Side-chain replacements in an antibody Fv modelled against a Clostridium DUF4363 family protein

The starting design was an antibody Fv that sat across a largely helical face of a DUF4363 family protein from Clostridium, possibly a single domain of that protein.

Target: MTLGILYLVLIFIFFYYGKKNYLQKAKRINKNLEEFNLDILKTYNSLNLNNQSRLLNGLTDIESYYFNSIMDNSFPYSQNINKVQTYMFHLEEIMKKLKILKRKQIKEDSLNNKLSY

Starting design: VH: QVQLVQSGGEVKKPGASVKVSCKASGYTSTPSDISWVRQAPGQGLEWMGWILAYDGVTKYAQKVQGRVSMTIDTHTSTANMELRSLRSDDTAVYYCAKIGSDDDSSGSLYAMGVWGQGTTVTVSS VL: DVVMTQSPLSLPVTLGQPASISCRSSQSLSTDFGDVYLSWFQQRPGQSPRRLIYKVSDRDSGVPDRFSGSGSGTDFTLKISRVEAEDVGVYYCMQSLKGPYTFGGGTKVEIK

A model of the two together, with the target as the first chain:
Amino acid sequence: MTLGILYLVLIFIFFYYGKKNYLQKAKRINKNLEEFNLDILKTYNSLNLNNQSRLLNGLTDIESYYFNSIMDNSFPYSQNINKVQTYMFHLEEIMKKLKILKRKQIKEDSLNNKLSY
Amino acid sequence: QVQLVQSGGEVKKPGASVKVSCKASGYTSTPSDISWVRQAPGQGLEWMGWILAYDGVTKYAQKVQGRVSMTIDTHTSTANMELRSLRSDDTAVYYCAKIGSDDDSSGSLYAMGVWGQGTTVTVSS
Amino acid sequence: DVVMTQSPLSLPVTLGQPASISCRSSQSLSTDFGDVYLSWFQQRPGQSPRRLIYKVSDRDSGVPDRFSGSGSGTDFTLKISRVEAEDVGVYYCMQSLKGPYTFGGGTKVEIK
């Protein structure tokens, strides 16, 4: 067996395992992204109609694009790890806005309960 | 550090098309979402549209809707803006600007933290 | 479209003196979330625009602390506490909440 053939086999094995490791990492990150998008959907659906309207009016153009893609099940999932990290940035801002409205709604509900008596 | 390097200036006749390129260079592992802005001589800044790098989704200003096409080649990290049916009032410096950010996520949400050097397009008969 | 109106159009200042630039939007830029998508840009003669301020008052990295932004709703202000020679140029406000993104008409800062 020539040393040249052994060298080519080792290079091939190196690239094979490198690609496998990258794809596994991408799969894990995409699973976390899917869970995050589900949390966005669940949080939005827990808001009353007034607070849902407040969210939609307060999203930027780009945030609105990603939010609508979650709502209509067309979110552009990708195996490119860098693309997924870019998505997470926008999704975190959407979730921040959702959490503000959720806290506001809880406070509103508490006040209404006090007044009902 | 992301830098945006644009193609060189061009002189065009009315009715022609122009294509301005914008290449991200320096430290980057991701293509950037890009906004395009133009500035006529002695005038202010005018937003033309944005493009999302990985989706190819665009939004154009109504004034240029129908005449403009924006693309990103994610392999080469190069954005292109083509403006067709040129008129003399399209004479301007054309800028690309990064919407997203590698360094400061808060900054990127407020748009245009990194700008190209500009490309002068002159439309004259 | 959100119209952004700047004043003054031209602002001659003496070195070391303060400068104040006004920007008014045709619609409120307030949201229920506290963040306001209002930015300020500086364009020195012959250069590309450079972002100075985002979120009304947050300075970009490397921007001197003599630059400050303030305001809410429809009324916003950029202040330069002590104008330096390098501050000559045109300043623009921009809103980025609603598309199309829109700029003010610009304010030219000159040294007397």

All structures were computed, and each effect reported here reflects a model's rating of the interface, not a measurement. Numbering is sequential along each chain and follows no antibody scheme. Binder residues are marked heavy or light; all other numbered residues belong to the target.

Heavy Trp50, Leu52 and Val57 in CDR-H2 covered the target patch formed by Ile62, Tyr65 and Tyr66, while heavy Lys59 formed a salt bridge with Asp61. CDR-H3 lay against Phe89. In CDR-L1, light Phe33 nestled among Leu55, Gly58, Lys97, Ile100 and Leu101, and light Asp32 paired with Lys104. This design was the first lead.

1. The first candidate combined heavy Thr30 to Asp, heavy Leu52 to Lys, light Asp32 to Ala and light Ser96 to Thr. Predicted binding was far weaker. The model could not place the Fv reliably, so the new contacts were unknown. Introducing a charge beside the hydrophobic Ile62 patch and removing the partner of Lys104 were both plausible liabilities.

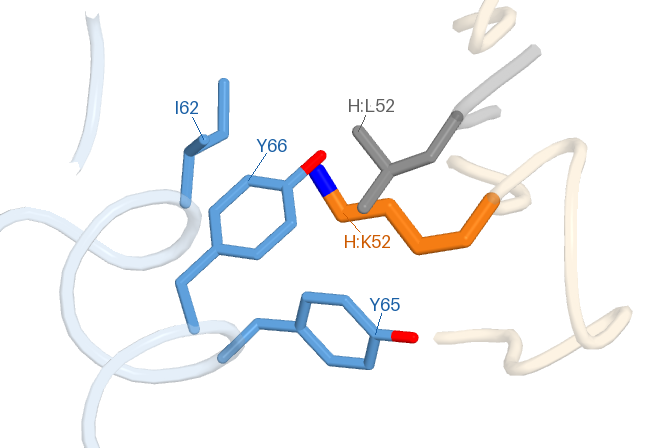
Heavy Leu52 to Lys beside target Ile62, Tyr65 and Tyr66, with the old side chain gray, the new one orange and target residues blue. Each close-up shows one of several predicted models, with close polar atoms joined by dashes; the text counts only contacts that most of the models share.

2. With heavy Asp33 to Ala and light Thr31 to Ile, the modelled interface improved, and this candidate became the current lead. Heavy Ala33 only grazed Ile62, and light Ile31 lost the threonine's contact with Gly58. Elsewhere, heavy Tyr54 reached Asn82, heavy Asp55 hydrogen-bonded to Tyr66, and light Asp35 no longer lay close to the similarly charged Glu93. The benefit may therefore have been indirect.

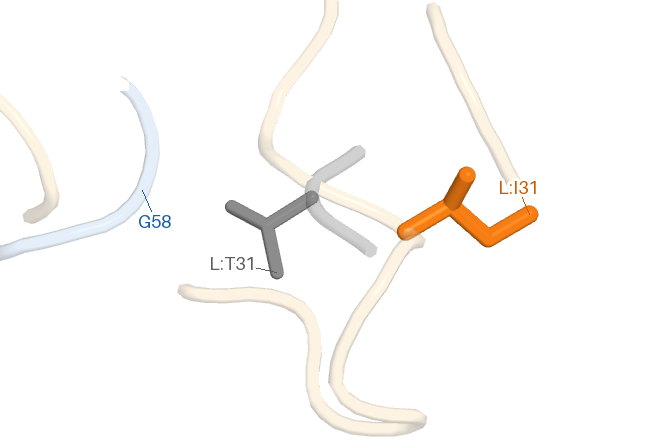
Light Thr31 to Ile, shown with target Gly58.

3. Heavy Thr30 to Leu, heavy Tyr54 to Glu and light Leu97 to Ile together underperformed the current lead in silico. Heavy Leu30 met Asn82, and light Ile97 added Gly58 to the leucine's contacts. Heavy Glu54 lost Asn80 and formed no salt bridge with the adjacent Lys83. Its charge may have gone uncompensated, although the contacts gave no clear explanation.

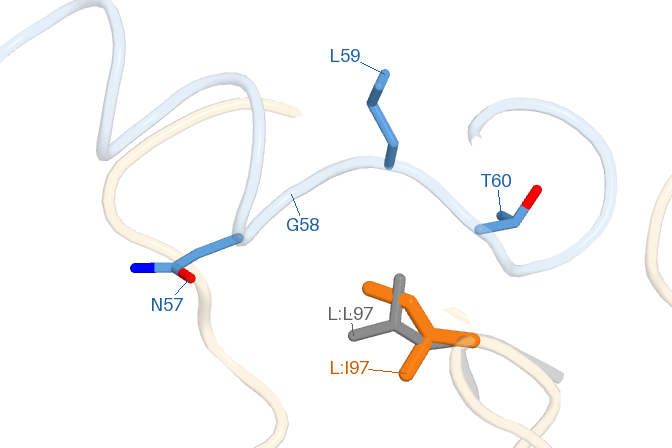
Light Leu97 to Ile, shown with target Asn57, Gly58, Leu59 and Thr60.

4. Heavy Ala53 to Ile, heavy Tyr54 to Ile, heavy Ile99 to His and light Val36 to Ile gave a predicted gain, and all were carried forward. Only heavy Ile54 engaged the target appreciably, keeping Lys83 and exchanging Asn80 and Asn82 for Thr86. A compact aliphatic group may suit the nonpolar parts of these lysine and threonine side chains. Heavy Pro31 also gained Phe89, and heavy Trp50 and light Tyr101 hydrogen-bonded to Asp61, though the bond from heavy Asp55 to Tyr66 disappeared.

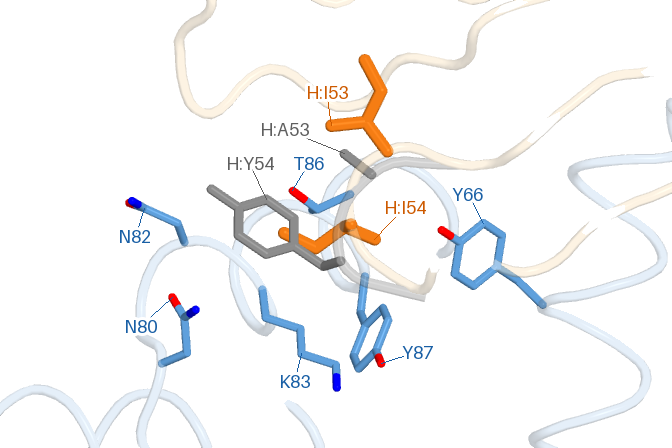
Heavy Tyr54 to Ile and Ala53 to Ile, shown with target Tyr66, Asn80, Asn82, Lys83, Thr86 and Tyr87.

5. Pairing heavy Gly107 to Val with light Leu97 to Thr weakened predicted binding. Heavy Val107 made fuller contact with Phe89. Light Thr97 kept the backbone hydrogen bond to Asp61 but no longer rested against Thr60. The shorter side chain may have left that surface uncovered, or valine may have constrained the CDR-H3 backbone.

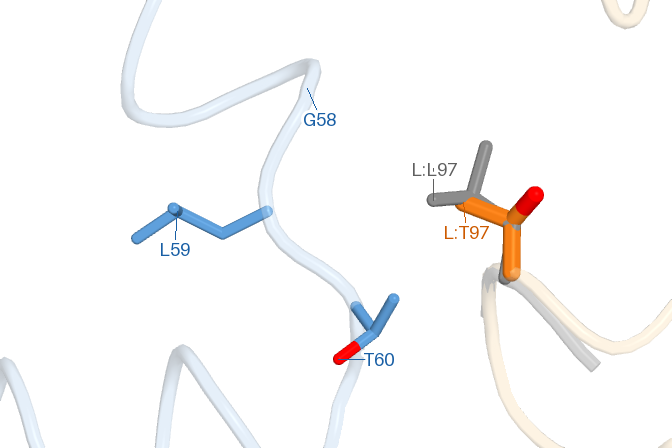
Light Leu97 to Thr, shown with target Gly58, Leu59 and Thr60.

6. The next candidate carried heavy Thr30 to Ala, heavy Trp50 to Phe, light Phe33 to Tyr and light Tyr101 to Arg. The modelled interface deteriorated. Light Tyr33 kept the ring's contacts and added hydrogen bonds to the target backbone, while heavy Ala30 lay clear of the target. Light Arg101 formed a salt bridge with Asp61, but heavy Lys59 lost its own, and heavy Phe50 could not supply the indole's hydrogen bond. Disruption around Asp61 may have outweighed the additions.

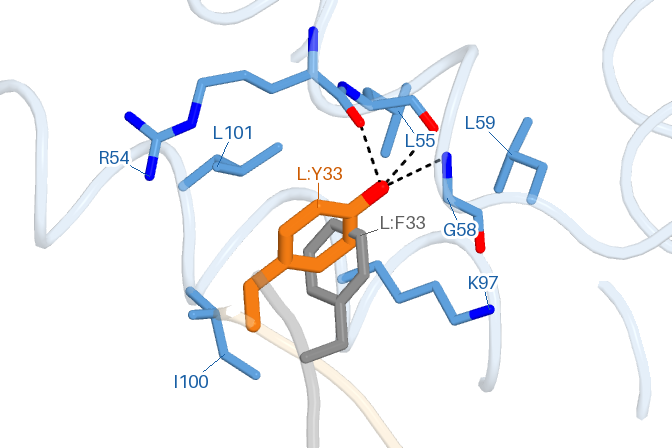
Light Phe33 to Tyr, shown with target Arg54, Leu55, Gly58, Leu59, Lys97, Ile100 and Leu101.

7. Heavy Leu52 to Tyr, heavy Gly107 to Asn and light Tyr37 to Glu produced a large predicted loss. No dependable binding arrangement emerged. A bulky ring may have crowded the patch that heavy Leu52 had fitted, and the light-chain replacement removed a ring that had covered Thr60 and hydrogen-bonded to Lys97.

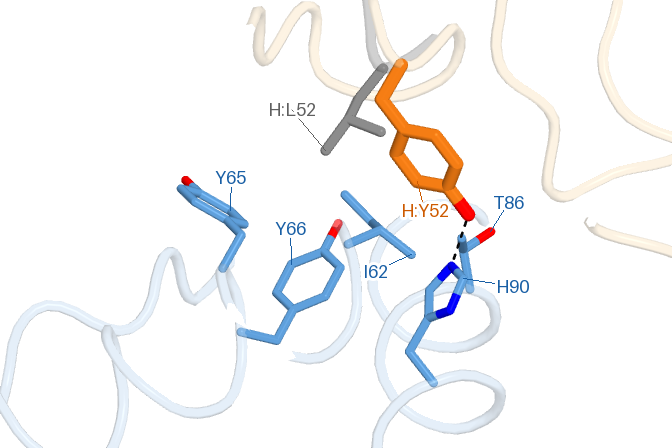
Heavy Leu52 to Tyr, shown with target Ile62, Tyr65, Tyr66, Thr86 and His90.

8. A candidate with heavy Ser29 to Arg, light Phe33 to Asp, light Ser96 to Gly and light Leu97 to Pro underperformed by a wide margin in silico. Light Asp33 retained only a faint contact with Ile100, as might be expected of a small charged group in a mostly hydrophobic pocket. Light Pro97, lacking an amide hydrogen, lost the backbone bond to Asp61. The other new residues merely brushed the target.

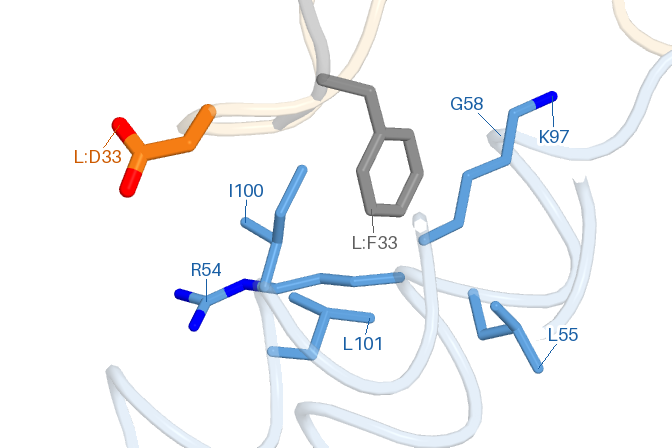
Light Phe33 to Asp, shown with target Arg54, Leu55, Gly58, Lys97, Ile100 and Leu101.

9. After heavy Asp55 to Glu, heavy Gly107 to Asp, light Leu97 to Gly and light Lys98 to Tyr, predicted binding was weaker. Heavy Glu55 hydrogen-bonded to Tyr66 instead of Tyr65 and Tyr87, and heavy Asp107 stayed off the target. Light Gly97 lost the leucine's hold on Thr60 and Asp61, and light Tyr98 lost the lysine's bonds to the backbone of Leu56 and Leu59. This loosening of CDR-L3 probably contributed.

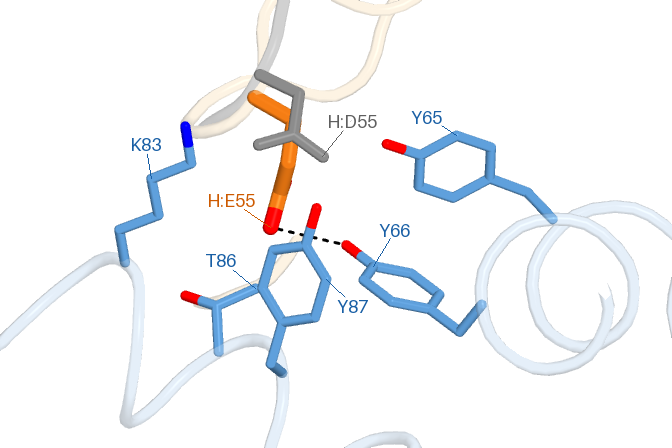
Heavy Asp55 to Glu, shown with target Tyr65, Tyr66, Lys83, Thr86 and Tyr87.

10. Heavy Pro31 to Gln, light Asp32 to His and light Tyr37 to Lys left predicted binding about the same, and none was kept. Heavy Gln31 retained Thr86 and Phe89 but not His90. Light His32 gave up the salt bridges to Arg54 and Lys104, and light Lys37 still covered Thr60 but brought a positive charge near Lys97. A new salt bridge from light Asp35 to Lys97 may have compensated.

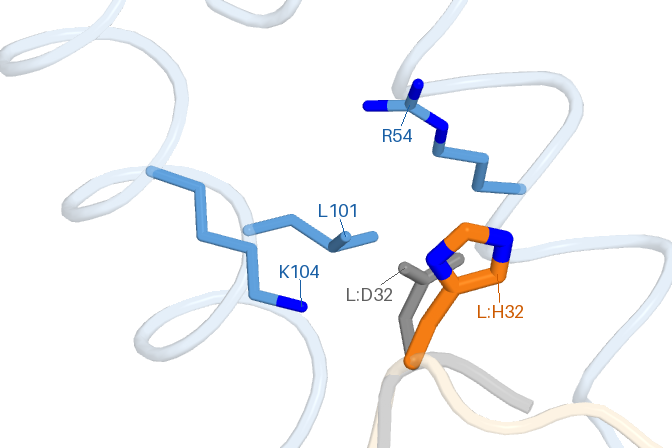
Light Asp32 to His, shown with target Arg54, Leu101 and Lys104.

11. Heavy Val57 to Ile, light Asp32 to Glu and light Leu97 to Met performed on a par with the current lead in silico and were not adopted. Heavy Ile57 stayed against Tyr65, and light Glu32 preserved the salt bridges. Light Met97 maintained the contacts with Thr60 and Asp61 and also reached Gly58. Each replacement conserved the original chemistry, which plausibly explained the tolerance.

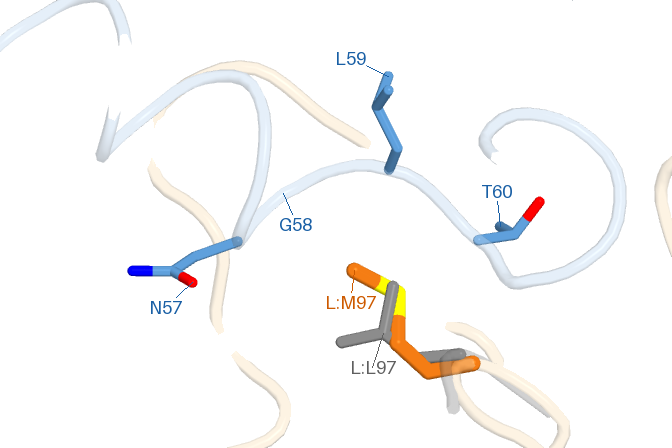
Light Leu97 to Met, shown with target Asn57, Gly58, Leu59 and Thr60.

12. Heavy Leu109 to Tyr, Ala111 to Gly and Met112 to Leu, all in CDR-H3, strengthened predicted binding and together defined the new current lead. Heavy Tyr109 traded Phe89 for Ile62 and added a hydrogen bond to His90, so its ring and hydroxyl appeared to suit this mixed surface. The other new residues did not engage the target but may have shaped the loop. The gain came despite light Gly99 and Tyr101 losing their bonds to Asp61.

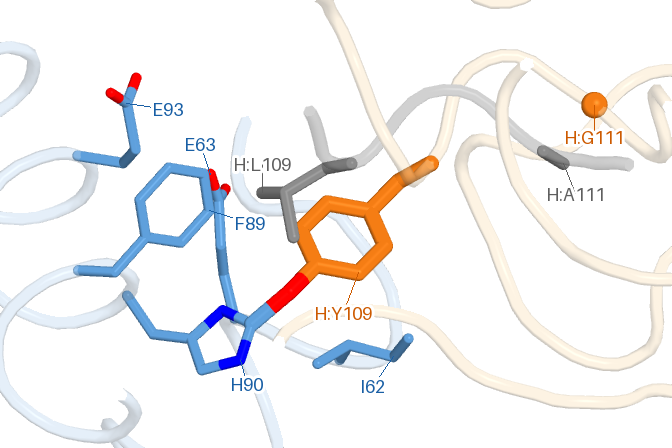
Heavy Leu109 to Tyr and Ala111 to Gly, shown with target Ile62, Glu63, Phe89, His90 and Glu93.

13. With heavy Val57 to Gly and light Asp60 to Ala, the modelled interface was essentially unchanged in quality, and the current lead stood. Heavy Gly57 largely released Tyr65, but heavy Trp50 now lay against that ring, perhaps making up the difference. Light position 60 remained outside the interface.

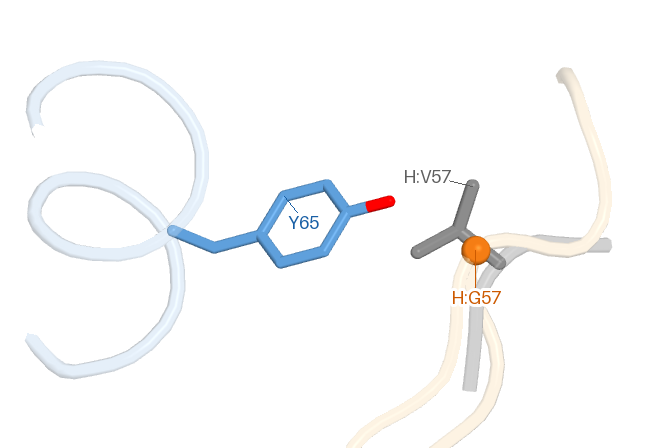
Heavy Val57 to Gly, shown with target Tyr65.

14. Light Asp32 to Glu, Leu97 to Asn and Gly99 to Asn made predicted binding much weaker. Light Glu32 bridged only to Arg54, although this replacement had been tolerated in candidate 11. Light Asn97 lost the backbone bond to Asp61 and most contact with Thr60. Light Asn99 and Tyr101 bonded to Asp61 while heavy Lys59 lost its salt bridge there, pointing to the rearrangement around CDR-L3 as the likelier cause.

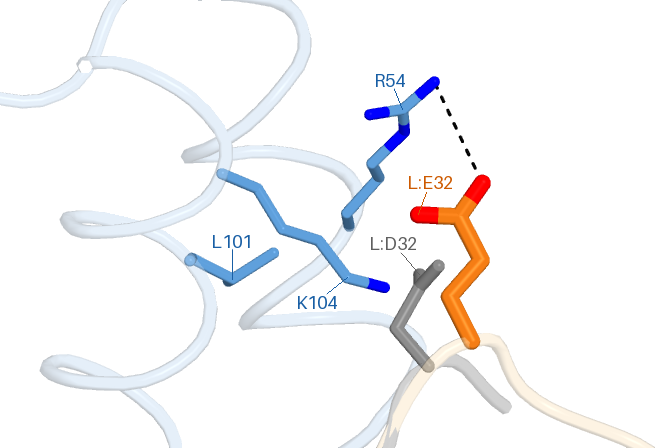
Light Asp32 to Glu, shown with target Arg54, Leu101 and Lys104.

15. On combining heavy Leu52 to Asn with light Ser30 to Asp, the modelled interface deteriorated sharply. Heavy Asn52 only skimmed Tyr66 and His90, the Fv shifted, and hydrogen bonds to Asn57, Thr86 and Tyr87 disappeared. Light position 30 lay off the target before and after, so loss of the leucine's hydrophobic fit was the more probable explanation.

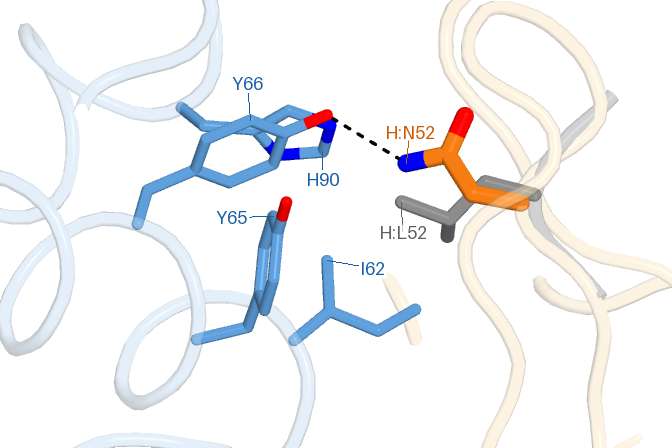
Heavy Leu52 to Asn, shown with target Ile62, Tyr65, Tyr66 and His90.

16. Heavy Thr30 to Lys, Pro31 to Phe, Ile54 to Tyr and Tyr109 to Gly resulted in a predicted loss. Heavy Lys30 added contacts with Asn82 and Gln85, and heavy Phe31 preserved those of the proline. However, heavy Tyr54 left Lys83 and Thr86 for Asn82, and heavy Gly109 had no side chain to reach Ile62 or His90. Giving up these surfaces probably cost more than the peripheral contacts returned.

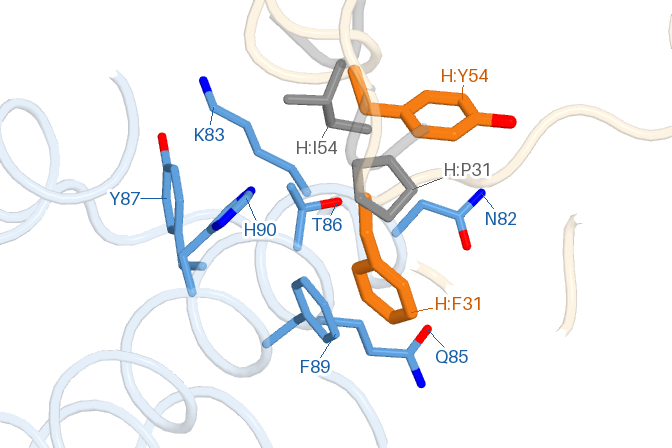
Heavy Pro31 to Phe and Ile54 to Tyr, shown with target Asn82, Lys83, Gln85, Thr86, Tyr87, Phe89 and His90.

17. Heavy Ile54 to Met, light Tyr37 to Trp and light Lys98 to Tyr greatly underperformed the current lead in silico. Heavy Met54 kept the isoleucine's partners and added Asn82, and light Trp37 still covered Thr60. Light Tyr98 lost the lysine's hydrogen bond to the Asn57 backbone, and heavy Tyr109 lost its bond to His90. These changes may have contributed but did not fully explain the size of the drop.

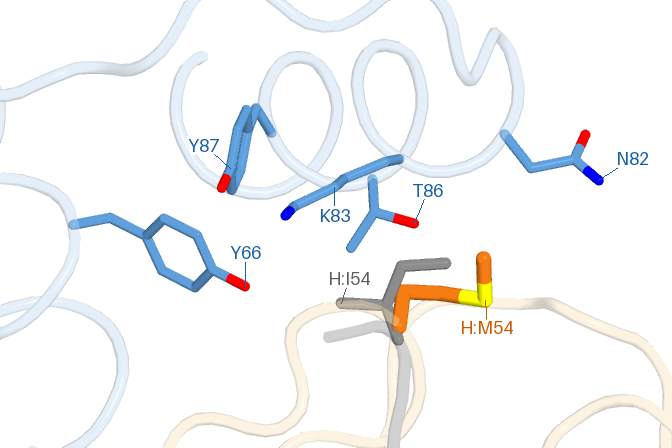
Heavy Ile54 to Met, shown with target Tyr66, Asn82, Lys83, Thr86 and Tyr87.

Candidate 12 was the best design overall. It carried heavy Ala33, Ile53, Ile54, His99, Tyr109, Gly111 and Leu112, with light Ile31 and Ile36. It far outperformed the starting design in silico, although its interface was predicted with only moderate confidence.

Final design: VH: QVQLVQSGGEVKKPGASVKVSCKASGYTSTPSAISWVRQAPGQGLEWMGWILIIDGVTKYAQKVQGRVSMTIDTHTSTANMELRSLRSDDTAVYYCAKHGSDDDSSGSYYGLGVWGQGTTVTVSS VL: DVVMTQSPLSLPVTLGQPASISCRSSQSLSIDFGDIYLSWFQQRPGQSPRRLIYKVSDRDSGVPDRFSGSGSGTDFTLKISRVEAEDVGVYYCMQSLKGPYTFGGGTKVEIK

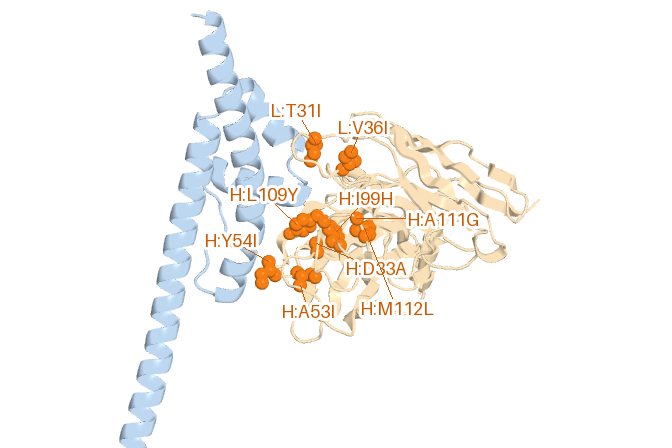
The final complex, with the target pale blue, the binder pale orange and side chains that differ from the start as orange spheres.

Because replacements were always tested in groups, the preferences of individual positions remained inferences. On the heavy chain, the predictions favored Leu52 against the target's Ile62, Tyr65 and Tyr66, a compact hydrophobe such as Ile54 beside Lys83 and Thr86, and Tyr109 spanning Ile62 and His90. They also favored keeping heavy Trp50 and Lys59 as the hydrogen-bond donor and positive charge for Asp61.

On the light chain, the predictions favored the aromatic Phe33 in the pocket lined by the target's Leu55, Ile100 and Leu101. They preferred leucine or methionine at light position 97, covering Thr60 with the backbone bond to Asp61 intact, and light Lys98 reaching the target backbone around Asn57. An acid at light position 32 complemented Arg54 and Lys104 but did not appear essential, and heavy position 57 was permissive.

The modelled results argued against polar, charged or bulky residues at heavy position 52, replacing heavy Gly107, a charge at light position 33, small or polar residues at light position 97, and tyrosine at light position 98. Extra polar contacts brought no predicted gain when they came at the expense of the established ones around the target's Asp61.